# Designing a minibinder against a Sulfolobaceae peptidase A2 domain

The edge of a β-strand offers backbone hydrogen bonds that water can also satisfy, so a binder must both pair with it and fit the side chains around it. At this site, on a peptidase A2 domain-containing protein from Sulfolobaceae, those side chains were a mixture of aliphatic, aromatic and charged groups.

Target sequence: MSKERKNTDILVFPFSEIFGNKVPLIDIFIECPSIGSMIKMKGLIDTGSRYTLLDEEKALYCFNNLDSRYHDLAVINGALTKRYLIKIKLGNSELDVPVSLFSLHSLSLPVVPEIILGREDFLEKFIVTLYKSHFITIYLD

Starting minibinder, 78 residues: SERPALSPEQQKELARHIKELQGIRIRRIYVIFDGRVVSDYEIPEEHQDLLHENSEVSIVDGALRIYIKKTGKEVVLR

Computed backbone of the complex, before any changes:
């Protein structure tokens, strides 16, 4: 005889308000070997992105040799692009997430996320809800 | 400068959000602000089923209050 009880812990993040805009940024941590610890990042929940995109400057700060973390190739914006496995911490959960590097600090944007959290290798691992423009909720199993 | 914890208005909206969660028994709610856990509400096992349906939920000064209509009891979590 088995008992089945499904109990869920949830993480709740308020939206960030930036120049009058409510932006669905969550707080995550990535490994940063150059300083021997994890570093906090603001990650954009982006259902419009298939892949997870890490800011190039942050990656170069944290990692000496990204080639040793090579995972595969993905087609991003019509080009074959390398992806690298990095460790991400979300609440008490740790994940190995393939990321591509992009210059996210680029240019005319008033606010730049440090990582864009895409569908295939991040969002699909969780039930993620947006409660109006107030909260992002992530369900941990 | 550091951002403060959730404002009273954010706490009101969070209580509404929690009341509207459905379909899953909720054991624990972590509220994360600027990378830090600002609230850690562990729902007692006997009340995890009733959070959404027969309860009134509020947050006052960071404390989650769950009034359970069926029993008339209030659970207060910090």
């Amino acid at each position: 005889m088995s008992k089945e009880r499904k109990n869920t812990d949830i993480l709740v993040f308020p939206f960030s308000e930036i120049f009058g805009n409510k932006v669905p940024l969550i707080d995550i941590f990535i490994e940063c070997p150059s300083i021997g610890s994890m570093i906090k990042m603001k990650g954009l929940i982006d259902t419009g992105s298939r892949y997870t995109l890490l800011d190039e400057e942050k990656a170069l700060y944290c990692f000496n040799n990204l080639d040793s973390r090579y995972h595969d190739l993905a087609v991003i914006n019509g080009a074959l692009t390398k992806r690298y496995l990095i460790k991400i911490k979300l609440g008490n959960s740790e994940l190995d997430v393939p990321v591509s590097l992009f210059s996210l600090h680029s240019l005319s944007l008033p606010v730049v996320p440090e990582i864009i959290l895409g569908r295939e290798d991040f969002l699909e691992k969780f039930i993620v809800t947006l409660y109006k423009s107030h909260f992002i909720t992530i369900y941990l199993d | 400068s550091e951002r403060p914890a959730l404002s009273p208005e954010q706490q009101k909206e969070l209580a509404r959000h929690i009341k509207e969660l459905q379909g899953i028994r909720i054991r624990r709610i972590y509220v994360i602000f600027d990378g830090r856990v600002v609230s850690d509400y562990e729902i007692p096992e006997e009340h995890q089923d009733l959070l959404h349906e027969n309860s009134e939920v509020s947050i006052v000064d960071g404390a989650l209050r769950i009034y359970i209509k069926k029993t008339g009891k209030e659970v207060v979590l910090r």

All structures were models, and computation, rather than measurement, decided whether a substitution helped, hurt or left binding alone. Below, target residues are labelled as such, and all others belong to the binder.

The starting design, which was the first running best, paired its first strand and the preceding loop with the backbone of target T8, I10 and V12. Its first helix lay against target Y131, H134 and F135.

## 1. Y41W

The Y41W variant showed essentially unchanged predicted binding. Neither ring at this second-strand position made lasting contact with the target. A salt bridge appeared elsewhere, between D34 and target K42, without evident benefit, and Y41 stayed.

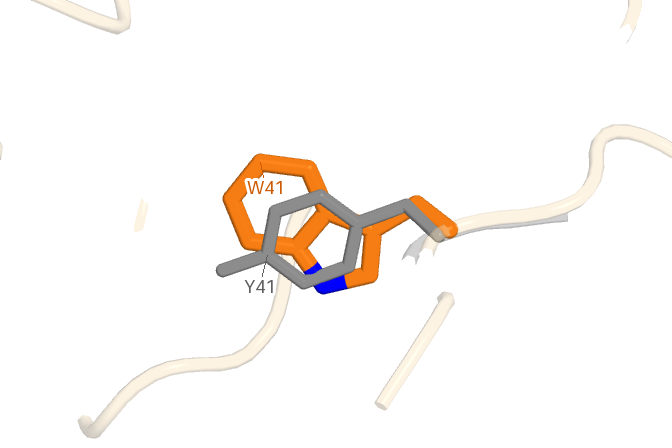
Y41W is shown with the old side chain gray and the new one orange; target residues, blue in close-ups, are too distant to appear here. In every panel, a dashed line is a polar contact in that particular model; the text follows the consensus of the predictions, so the two can differ.

## 2. I29F

Given I29F, the variant was expected to fall far short of the running best. Both side chains at this first-strand position rested against target I10, but H17 lost its contact with target F135, and new contacts from I26 and Y30 did not compensate. A rigid ring may fit here less well than the compact, strand-favoring isoleucine, which was retained.

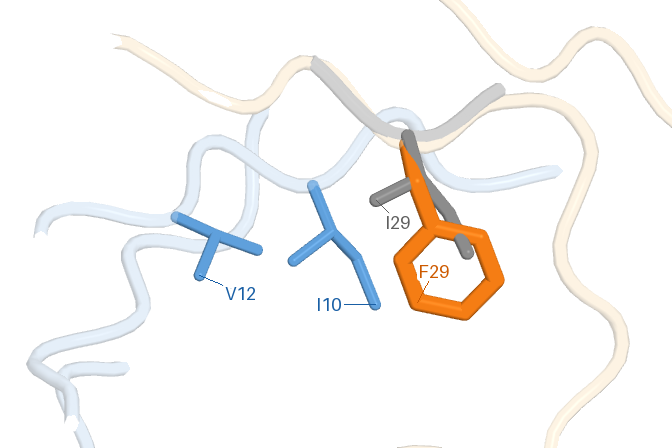
I29F is shown beside target I10 and V12.

## 3. F33L

Carrying F33L, the design was predicted to bind more strongly than the running best. At the end of the first strand, leucine touched target P14 as phenylalanine had. Elsewhere, R25 no longer sat near the like charge of target R5, and I32 lost contact with target L11. The smaller side chain may have been easier to accommodate, although the contacts gave no clear explanation. F33L was carried forward.

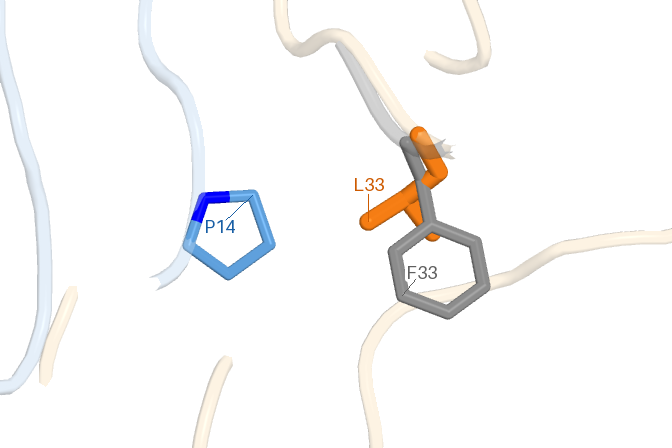
F33L is shown beside target P14.

## 4. D49N

Taken on its own, D49N appeared binding-neutral in the prediction. The neutral amide gave up this loop residue's salt bridge with target R5, suggesting that the pair contributed little, as is common when water competes for both charges. D49 stayed.

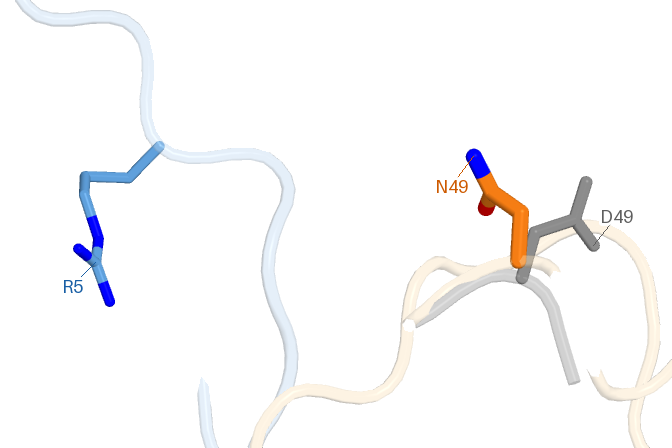
D49N is shown with target R5.

## 5. Q10E/L21Q/I24L/Y30R

The Q10E/L21Q/I24L/Y30R variant showed improved predicted binding. In the first strand, R30 preserved the backbone hydrogen bonds to target I10 and V12 and the contact with target L11, while adding a salt bridge to target D9 that tyrosine could not make.

In the helix, E10 settled against target H134, whereas Q10 had only grazed target P14 and F135. In the following loop, Q21 engaged target Y139 more fully than leucine had, and L24 kept target Y139 but released target T8. Elsewhere, E13 gained a salt bridge to target K132, L14 reached target V12, and L33 eased away from target P14. No single substitution could be credited, and all four were carried forward.

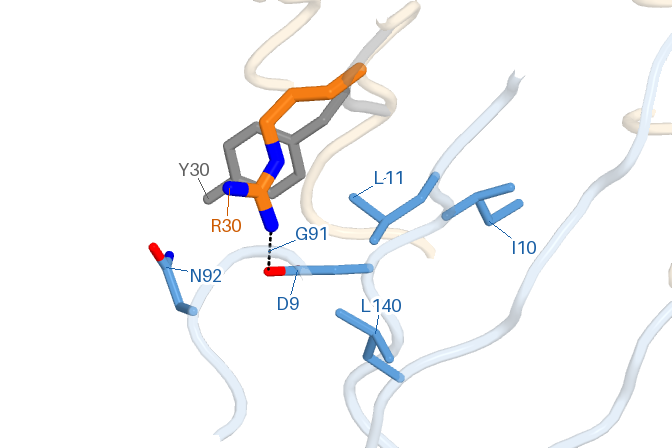
Y30R is shown with target D9, I10, L11 and their neighbors.

## 6. L14K/Q22A/V31L/G35P

Given L14K/Q22A/V31L/G35P, the variant was expected to bind far more weakly than the running best. It could not be placed reliably on the target, so only the old contacts offered clues. Helix residue L14 had nestled against target V12 and F135, and strand residue V31 against target V12. In the loops, the G35 backbone had hydrogen-bonded to target D27, while Q22 had only brushed target M1.

Lysine would bring charge into a nonpolar contact, and proline restricts the backbone and lacks an amide hydrogen. Either could have been costly, but the effects were inseparable. None of the substitutions was kept.

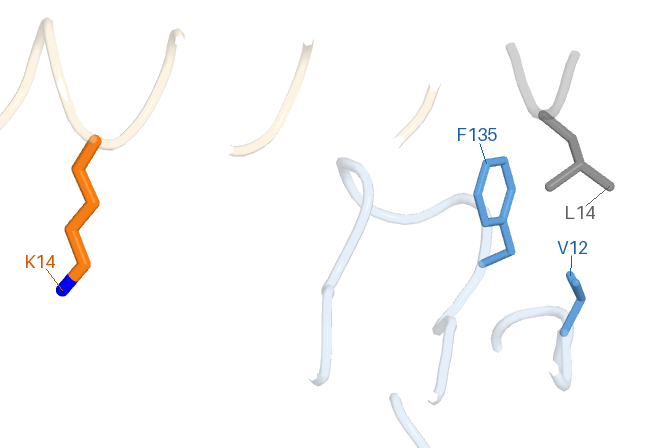
L14K is shown near target V12 and F135, with the variant laid onto the earlier design's pose.

## 7. A5P/Q21H/R30Y/L33F

Carrying A5P/Q21H/R30Y/L33F, the design was predicted to be a much weaker binder than the running best. Y30 maintained strand pairing and hydrogen-bonded to target N92, but the salt bridge to target D9 was gone. H21 still met target Y139, F33 remained at the fringe of the interface, and P5 lost alanine's faint contact with target P14. Losing the bridge and undoing the favorable F33L were plausible causes, though neither was isolated here. The set was discarded.

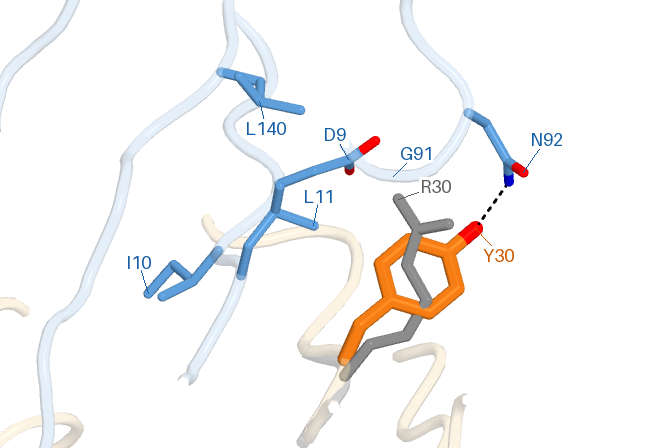
R30Y is shown with target D9, L11, N92 and their neighbors.

## 8. I29K

Taken on its own, I29K appeared to disfavor predicted binding strongly. Isoleucine had lain against target I10, whereas the lysine variant had no dependable bound arrangement. A charge was probably hard to accommodate in this nonpolar contact. Since phenylalanine had also fared badly, shape seemed to matter alongside hydrophobicity, and I29 stayed.

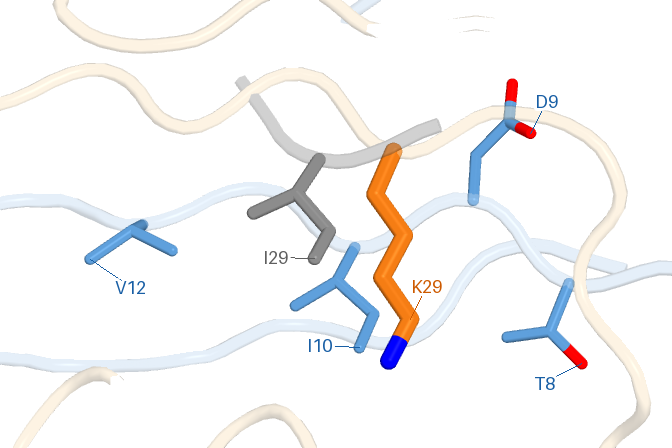
I29K is shown near target T8, D9, I10 and V12, with the variant laid onto the earlier design's pose.

## 9. E13W/Q22Y/I32F/D49W

The E13W/Q22Y/I32F/D49W variant showed reduced predicted binding. On the helix, W13 covered target Y131, K132, H134 and F135 and hydrogen-bonded to target H134. However, it sacrificed glutamate's salt bridge to target K132 and hydrogen bond to target Y131. In the strand, F32 retained isoleucine's contacts with target L11, V12 and F13, while Y22 and W49 made no persistent contact. Aromatic bulk may have been a poor exchange for polar interactions, but no substitution could be singled out, and none was kept.

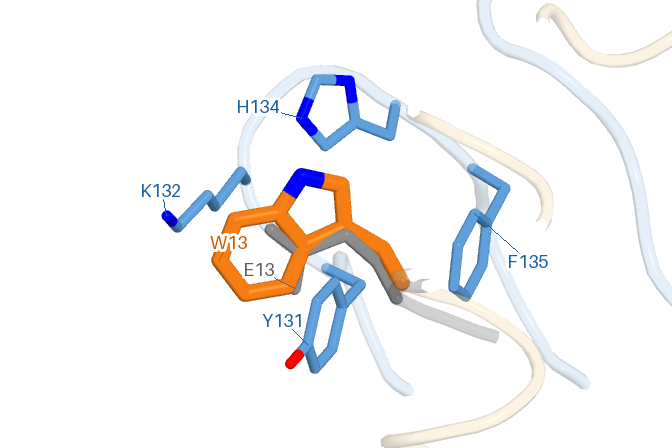
E13W is shown with target Y131, K132, H134 and F135.

## 10. Q22I

Given Q22I, the variant was expected to fall short of the running best. This loop glutamine had only skimmed target M1, and isoleucine found no stable partner. Despite some gains elsewhere, helix residues E10, E13 and H17 lost contacts with target H134, Y131 and Y139, respectively. The substitution may therefore have acted indirectly, by changing how the helix sat. Q22 stayed.

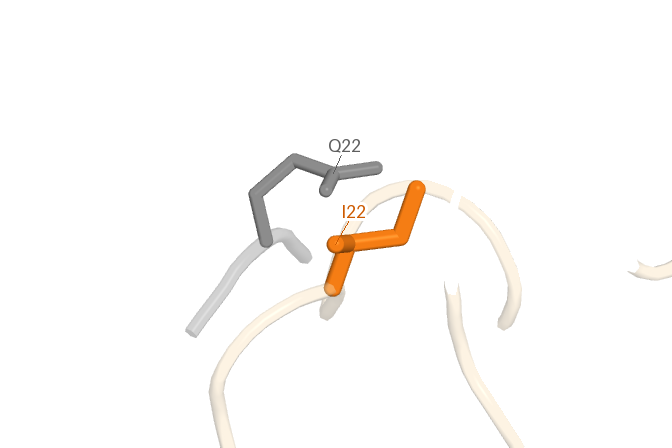
Q22I is shown with the old binder laid onto the new pose and no target residue close enough to draw.

## 11. D49Y

Carrying D49Y, the design was predicted to bind about as well as the running best. Tyrosine leaned against target R5 in place of the salt bridge. As with D49N, the charge seemed dispensable, but replacing it offered no advantage, so D49 remained.

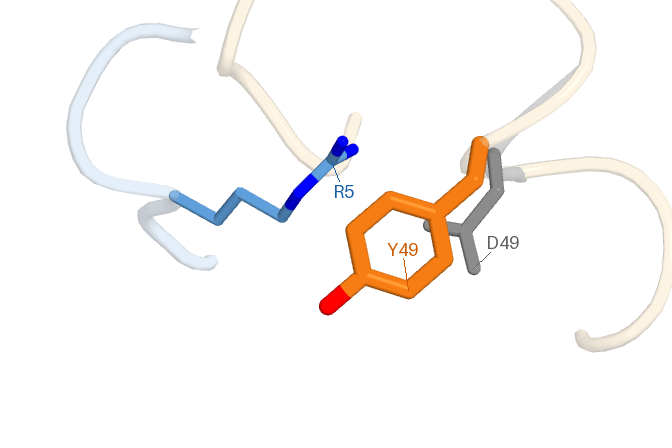
D49Y is shown with target R5.

## 12. Q21L/Q22L/R30Y/E45A

Taken together, Q21L/Q22L/R30Y/E45A appeared to weaken predicted binding greatly. Y30 again kept the backbone pairing without the salt bridge to target D9, and V31 lost contact with target V12. In the loops, L21 still touched target Y139, while L22 and A45 had no regular target partner.

The parallel with design 7 suggested a role for R30, although both designs also replaced Q21, and this one altered the sensitive Q22. The running best stood.

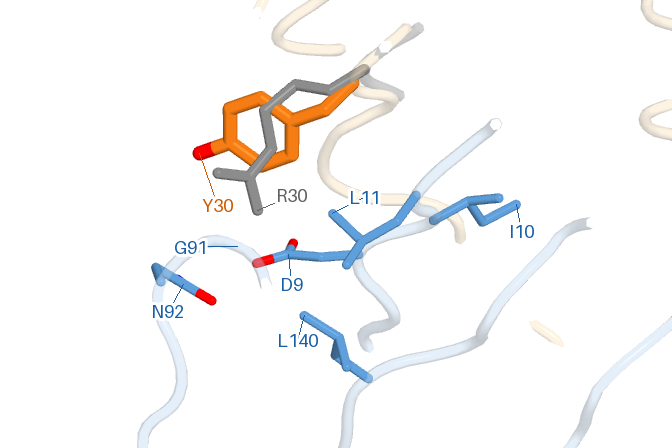
R30Y is shown with target D9, I10, L11 and surrounding residues.

## 13. L24I

The L24I variant showed about the same predicted binding. Either isomer at this loop position reached target Y139, suggesting that I24L had contributed little to design 5. L24 was retained.

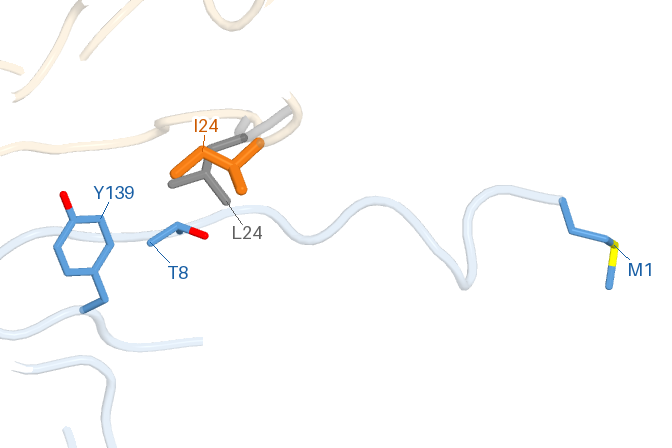
L24I is shown with target M1, T8 and Y139.

## 14. R25Q

Given R25Q, the variant was expected to roughly equal the running best. Glutamine removed a positive charge near target R5 but lost a hydrogen bond to target N7, while the loop's backbone bonds to target K6 and T8 persisted. The side-chain effects may have been small or may have cancelled. R25 stayed.

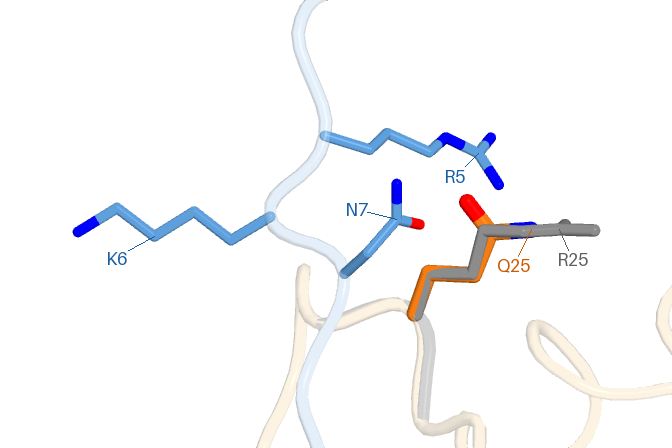
R25Q is shown with target R5, K6 and N7.

## 15. R27Y

Carrying R27Y, the design was predicted to bind much like the running best. Just before the first strand, tyrosine traded a salt bridge to target D9 for packing along target N7, T8 and D9, keeping the backbone bond to target T8. The packing may have compensated, or R30 may have been a sufficient partner for that aspartate. R27 stayed.

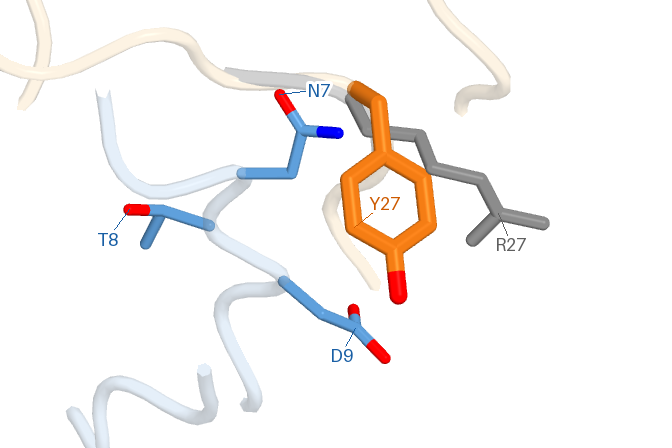
R27Y is shown with target N7, T8 and D9.

## 16. L51W

Taken on its own, L51W appeared to favor binding in the prediction. This loop leucine had made no sustained target contact, and tryptophan only grazed target R5, so the contacts did not explain the gain. L51W was carried forward.

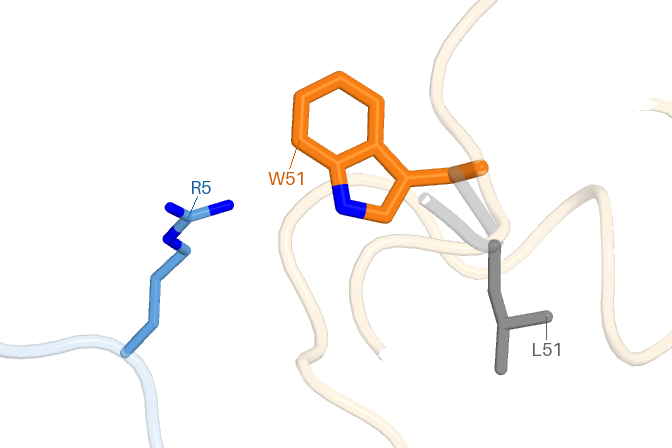
L51W is shown with target R5.

## The final design and what the target favored

Design 16 was the overall best. It carried Q10E/L21Q/I24L/Y30R/F33L/L51W and was predicted to bind far better than the start, with a confidently modelled interface.

Final sequence: SERPALSPEEQKELARHIKEQQGLRIRRIRVILDGRVVSDYEIPEEHQDLWHENSEVSIVDGALRIYIKKTGKEVVLR

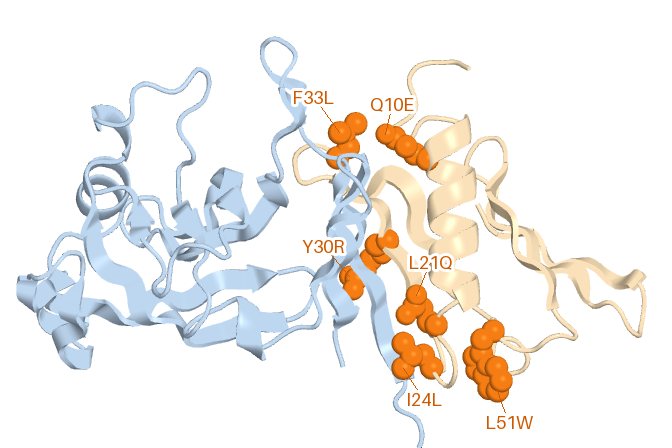
The final complex is shown with the target pale blue, the binder pale orange and side chains that differ from the start as orange spheres.

The predictions favored a binder whose residues 25 to 32 paired with the backbone of target T8, I10 and V12. Within that stretch, they preferred compact, nonpolar isoleucine at position 29, against target I10, and leucine over phenylalanine at 33. Arginine at 30, opposite target D9, accompanied the better designs, although it was never tested alone.

Beside the strand, the best design placed nonpolar L14 against target V12 and F135, acidic E13 beside target K132, and H17, Q21 and L24 around target Y139. Support for most of these came from contacts or grouped substitutions. Single substitutions favored glutamine over isoleucine at 22 and tryptophan over leucine at 51, despite scant direct contact, while positions 24, 25, 27, 41 and 49 tolerated the individual changes tried.

Above all, the predictions argued against a charge or a large ring at position 29. More tentatively, they discouraged tyrosine at 30, lysine at 14, proline at 35 and adding several aromatic side chains at once.